Engineer: The target is a four-helix bundle protein, and the site is a mostly helical surface with an adjoining loop. The binder is an 82-residue miniprotein.

Target: MNTFRDLLIWQKSMNLVTEIYQITNSFPKEEIYGLSSQIRRSSVSIPSNIAEGYGRDGNNDYLKFLNIAMSSLFEMQTQLEISFNLKYLSENRFNKINGESREIERMLSAFIRKIKARK

Starting binder: MSFAARILEQIRDPEFRRLFAEELRRAAEERGSPDARELLRYIEGGVELTEEQLIDLAAGDPFLNQAYRRALRRLAEERARQ

In silico complex, binder last:
Amino acid sequence: MNTFRDLLIWQKSMNLVTEIYQITNSFPKEEIYGLSSQIRRSSVSIPSNIAEGYGRDGNNDYLKFLNIAMSSLFEMQTQLEISFNLKYLSENRFNKINGESREIERMLSAFIRKIKARK
Amino acid sequence: MSFAARILEQIRDPEFRRLFAEELRRAAEERGSPDARELLRYIEGGVELTEEQLIDLAAGDPFLNQAYRRALRRLAEERARQ
């Protein structure tokens, strides 16, 4: 059986969300409704939009949701760098998660290009 | 090590390569996956892929990822019997 769960970009994005929730547990409590909430929301949006696009008819609808996933990925990357600059996470943790996000970015970019080339 | 580099390294293992080629052929023939067919051509032709080429083939293709996971599972099962 073939579902969005078999997409590698979805699987890697789900792992990224788990890691974001794990690192934000160590953020200062004053960030619960600030940066912690914001980065968790942007991270969840990535696999959510990949999955929603997969269920849509037509390439234009699929592209719409993949572009939203890409925008959410950029937002999360920005929030992660802000978190690092505020010293909420170590350089090793930042490099690891940021690197994983860039792998997803390359894959998502390649998939968007592939869909645009279908006609 | 990136996921693409890891997959490319695994393809160098003859046991994994054989199983992966079998699963890619099923994906190409039974599911009509053009990406699986193209990856199979690289593997059977002995031409090495770049990470970028693998990303282009694997991105958004559920059948290719299924073939990969099935090949890993079969490899583990065969080694457990040894």

Analyst: The site combines nonpolar target residues, including L7, L8, M107 and F111, with charged ones such as E103, R113 and K114. Every structure and binding outcome here is computed rather than measured.

Engineer: Binder D56 forms a salt bridge with target R113 and a backbone hydrogen bond to K114. Binder R31 grazes target M1, and loop residue G60 grazes target L7 and F111. Does R31E/D56Y/G60F give the target a stronger partner?

Analyst: No, a weaker one is predicted, with no reliable placement. Losing the salt bridge or crowding the loop could be responsible. The starting binder remains the working design.

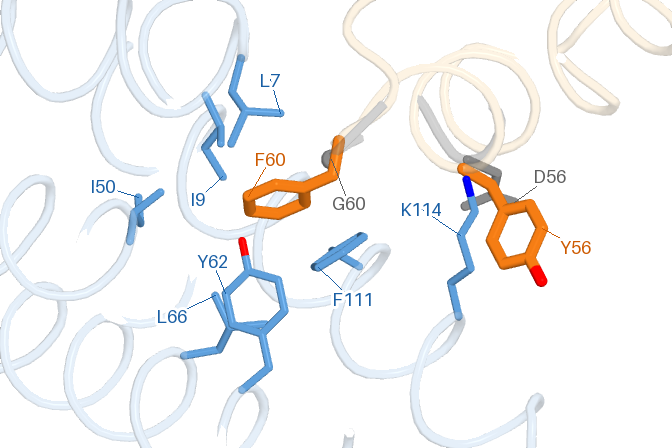
G60F and D56Y with target residues including L7, F111 and K114; old side chains are gray, new ones orange and target residues blue. Each close-up shows one of several predicted models, with close polar atoms joined by dashes; the text counts only contacts that most of the models share.

Engineer: Binder A4, in helix 1, and P34 make no steady contact, while E52, in helix 4, brushes target R113. How does A4F/P34E/E52D affect the favourability of binding?

Analyst: It goes up in the prediction, and this becomes the working design. F4 packs against target L8, E103 and M107, binder D52 and E51 both pair with target R106, and binder E34 stays unengaged. Added burial and charge pairing may both help.

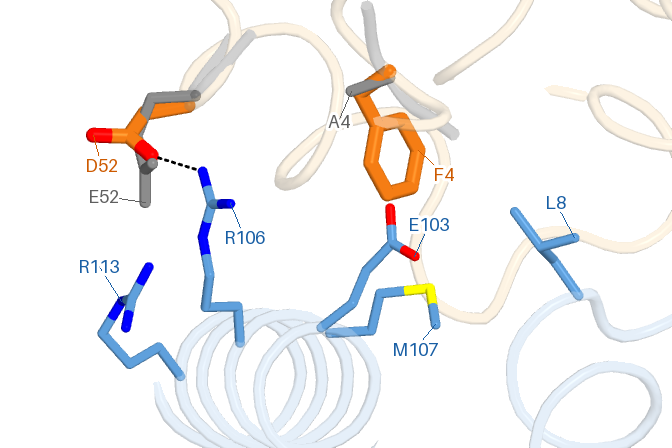
A4F and E52D with target L8, E103, R106, M107 and R113.

Engineer: E51Q/D61K changes that E51 and a binder loop aspartate that skims target L7. Does it improve binding?

Analyst: No, predicted binding is far worse, and the mutant has no dependable pose. Removing an acid beside target R106 while adding positive charge may suit this lysine- and arginine-bearing site poorly.

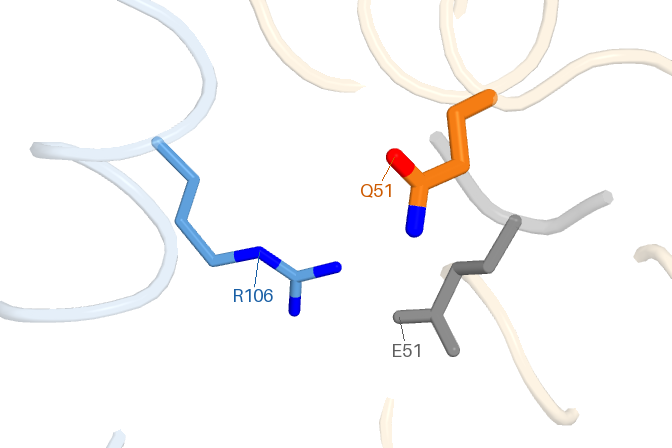
E51Q laid onto the earlier design's pose, with target R106.

Engineer: Binder F63, in helix 5, rests against target N2. Does F63Q make a stronger partner?

Analyst: No, an equivalent one is predicted, so F63 stays. Glutamine hydrogen-bonds to target N2, and binder P62 regains contact there. A polar contact apparently substitutes for the ring.

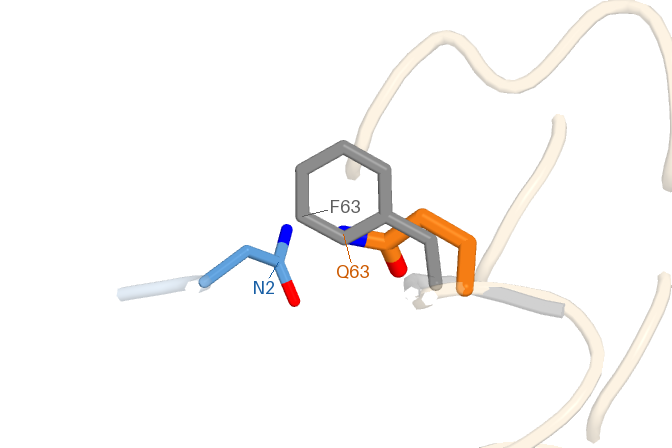
F63Q with target N2.

Engineer: Binder loop residue V47 has no steady contact, and G60 only grazes target L7 and F111. How does favourability respond to V47I/G60A?

Analyst: It is essentially unaffected in the model, and neither replacement is kept. A60 packs against target F111, but binder A59 loses that contact and binder L57 loses its backbone bond to target K114. The changes may cancel.

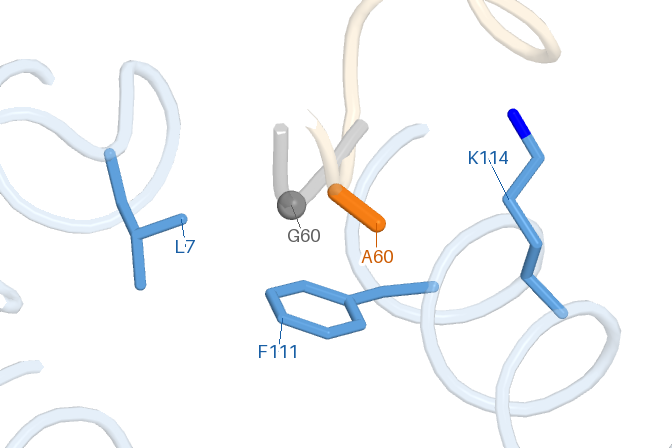
G60A with target L7, F111 and K114.

Engineer: Does D61E, lengthening the binder aspartate that skims target L7, improve binding?

Analyst: No, it worsens predicted binding. E61 merely brushes target K114, and binder P62, F63 and N65 lose contacts with target L7, N2 and D6, respectively. Binder E51 also sits near the like-charged target E103. Since charge is conserved, the extra length probably disturbs how helix 5 sits.

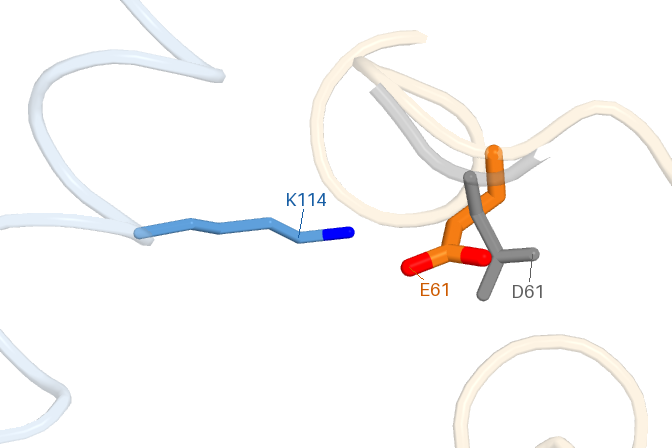
D61E with target K114.

Engineer: F63D puts an acid where the binder's ring meets target N2. Is that a stronger partner?

Analyst: No, it is modelled as equivalent and is not kept. Aspartate hydrogen-bonds to target N2, and binder P62 packs there again, suggesting that the ring is dispensable.

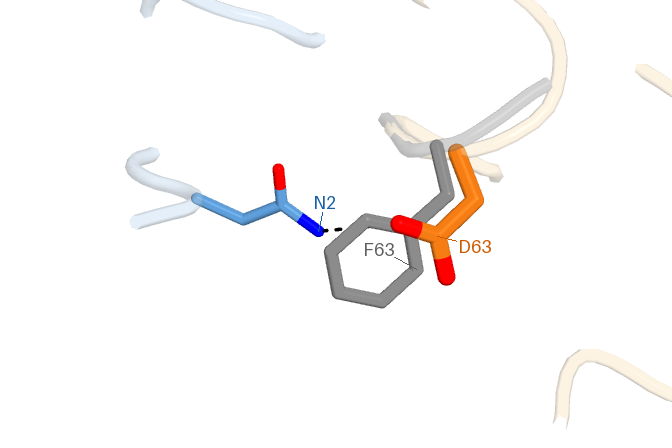
F63D with target N2.

Engineer: Binder R31, in helix 2, now grazes target N2, while binder V47 and helix 4's A58 lack steady contacts. What does R31H/V47I/A58L do to favourability?

Analyst: Computed favourability rises, and all three join the working design. L58 packs against target L8, while binder H31 and I47 make no lasting contact. Binder F4 leaves target L8, and binder L57 loses its bond to target K114. Leucine packing is the likeliest benefit, though it is not isolated.

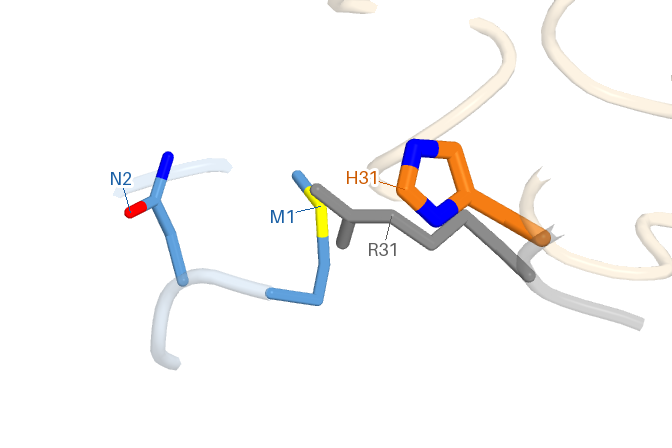
R31H with target M1 and N2.

Engineer: Binder G45, in helix 3, has no steady contact, and G60 still skims target L7 and F111. Does G45S/G60A improve binding?

Analyst: No, predicted binding is worse. S45 stays unengaged and A60 meets target F111, but binder A59 loses its backbone bond to target K114. That loss may matter, although G60A was tolerated earlier, so the serine could contribute.

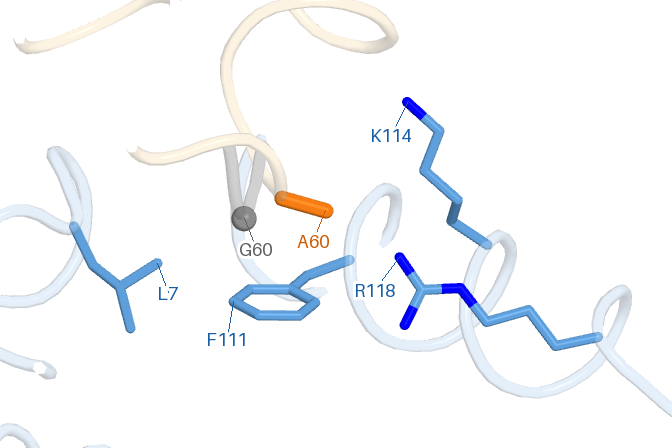
G60A with target L7, F111, K114 and R118.

Engineer: Binder R69, in helix 5, hardly reaches target D6 and Q11. Does R69N give a stronger partner?

Analyst: Yes, a far stronger one is predicted, and it becomes the working design. N69 hydrogen-bonds to target Q11. Binder N65 trades its bonds to target D6 and Q11 for packing against L7 and a bond to L8's backbone, and binder F3 gains packing against target E103. The shorter, neutral side chain may let helix 5 settle better.

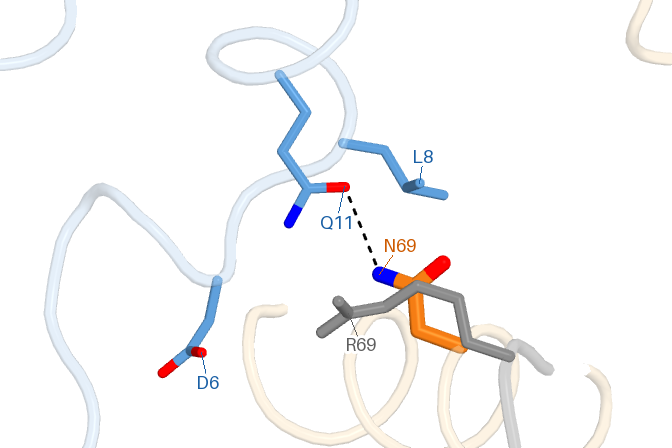
R69N with target D6, L8 and Q11.

Engineer: Binder D52 pairs with target R106, G60 grazes target L7 and F111, and F63 contacts target N2. How does D52H/G60Q/F63Y affect favourability?

Analyst: It drops sharply in the prediction. H52 only brushes target R113, while Y63 keeps the N2 contact. Q60 packs against target F111 and K114 and bonds to R118, but binder A59 loses its backbone bond to K114. The new contacts apparently cannot repay that bond and the salt bridge.

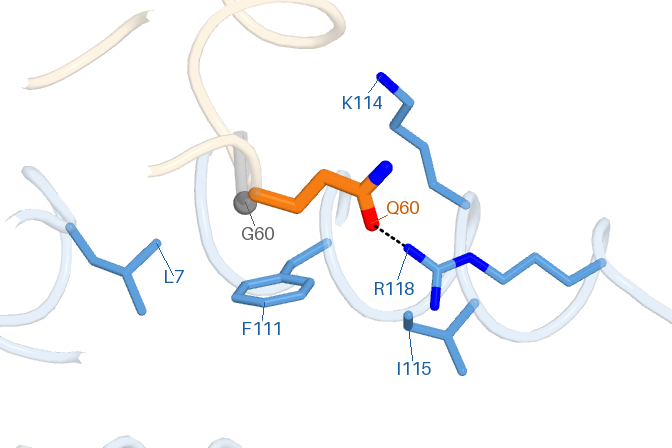
G60Q with target L7, F111, K114, I115 and R118.

Engineer: Binder F4 lies against target E103 and M107, I55 against target R106 and M107, and A59 against target A110 and F111, with its backbone bonded to K114. Does F4I/I55F/A59F improve binding?

Analyst: No, predicted binding is much worse, with no trustworthy placement. Two new rings may overfill occupied space while a useful one is removed.

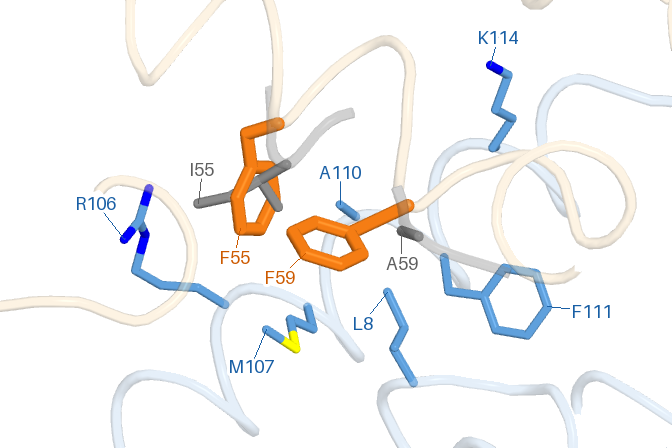
A59F and I55F with target residues including R106, M107, A110 and F111.

Engineer: In binder helix 5, P62 contacts target N2 and L7, and Q66 hydrogen-bonds to target N2 and D6. Does P62V/Q66A make a stronger partner?

Analyst: Yes, a stronger one is predicted, and both enter the working design. V62 keeps proline's contacts and reaches target Y54, while A66 rests against target D6. Binder N69 switches from target Q11 to D6's backbone, and binder F3 and I55 lose some packing. Broader nonpolar contact may outweigh the lost hydrogen bonds.

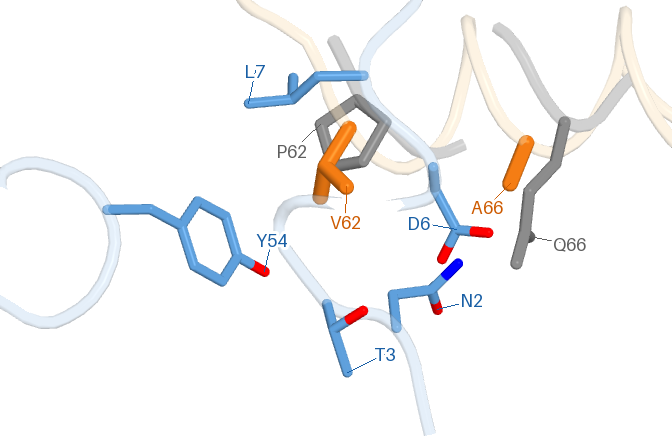
P62V and Q66A with target N2, T3, D6, L7 and Y54.

Engineer: Binder D56 holds target R113 and K114, G60 skims target L7 and F111, and N65 contacts target L7 and L8, including L8's backbone. How does D56E/G60H/N65Q affect favourability?

Analyst: Computed favourability falls steeply, and no convincing pose emerges. All three residues grow, so crowding or misplaced polar groups are plausible causes.

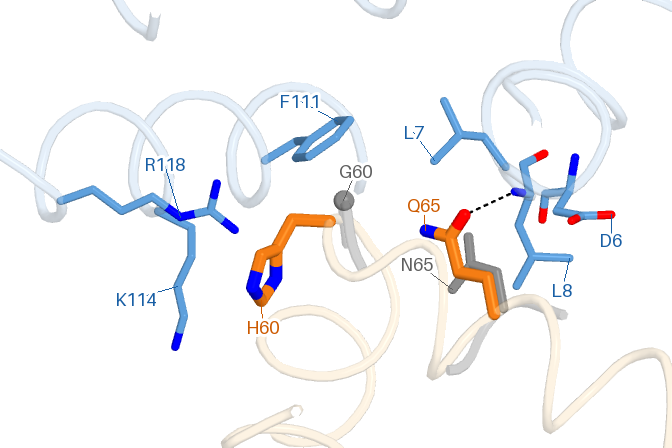
N65Q and G60H with target D6, L7, L8, F111, K114 and R118.

Engineer: Binder F3 touches target K12 and bonds through its backbone to E103. Binder A59 sits against target A110, F111 and K114, and N69 bonds to target D6. Does F3H/A59Y/N69F improve binding?

Analyst: No, predicted binding is far worse, and the placement is too uncertain for contacts to explain it. Tyrosine may not fit alanine's space, and phenylalanine cannot make asparagine's hydrogen bond.

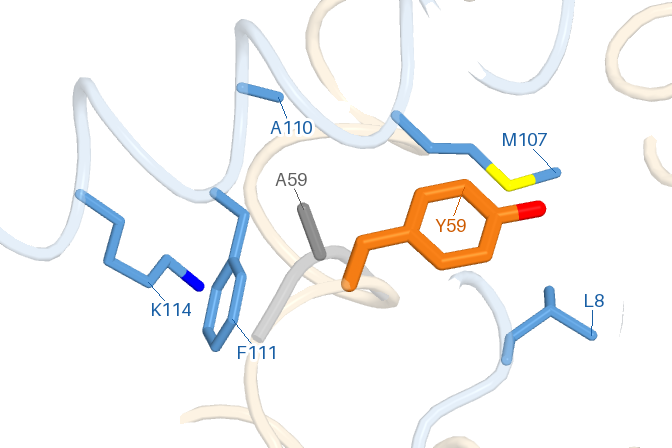
A59Y with target L8, M107, A110, F111 and K114.

Engineer: Binder F4 covers target E103, R106 and M107, F63 meets target N2, and N65 holds target L7 and L8. Does F4P/F63Y/N65S give a stronger partner?

Analyst: No, a far weaker one is predicted. P4 scarcely reaches target R106, Y63 still meets target N2, and S65 keeps only packing against target L8. Binder F3 and N69 gain contacts, apparently too little to replace the ring and the bond to L8's backbone. Proline may also distort helix 1.

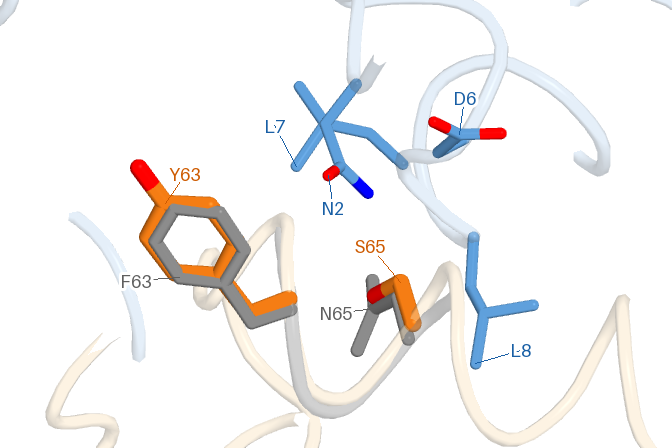
N65S and F63Y with target N2, D6, L7 and L8.

Engineer: Which design is best overall?

Analyst: The one carrying A4F/R31H/P34E/V47I/E52D/A58L/P62V/Q66A/R69N. It has a confidently modelled interface and is predicted to bind far better than the start.

Final binder: MSFFARILEQIRDPEFRRLFAEELRRAAEEHGSEDARELLRYIEGGIELTEDQLIDLLAGDVFLNAAYNRALRRLAEERARQ

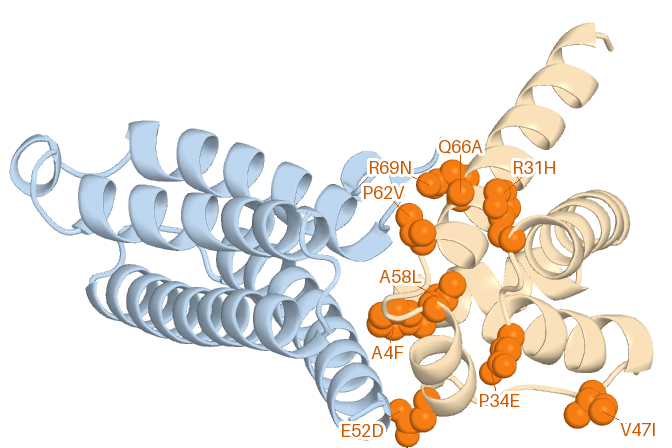
The whole final complex, with the target pale blue, the binder pale orange and side chains that differ from the start as orange spheres.

Engineer: What does this target want from a binder?

Analyst: The predictions favour fitted nonpolar side chains: binder F4 against target M107, L58 against target L8, and V62 against target L7 and Y54, though each arrived with other replacements. They also favour acids facing the basic residues, with binder D35, E51 and D56 pairing with target K114, R106 and R113, respectively. Short amides at binder positions 65 and 69 bond to the target's backbone, and R69N is the clearest single gain. Position 63 tolerates polar alternatives.

The binder's loop is best left with A59, G60 and D61, preserving A59's backbone bond to target K114. Lengthening D61 alone weakens predicted binding. Every mutant with a bulky residue at 59 or 60, or with a salt-bridging acid neutralised, also fares worse, although always alongside other changes.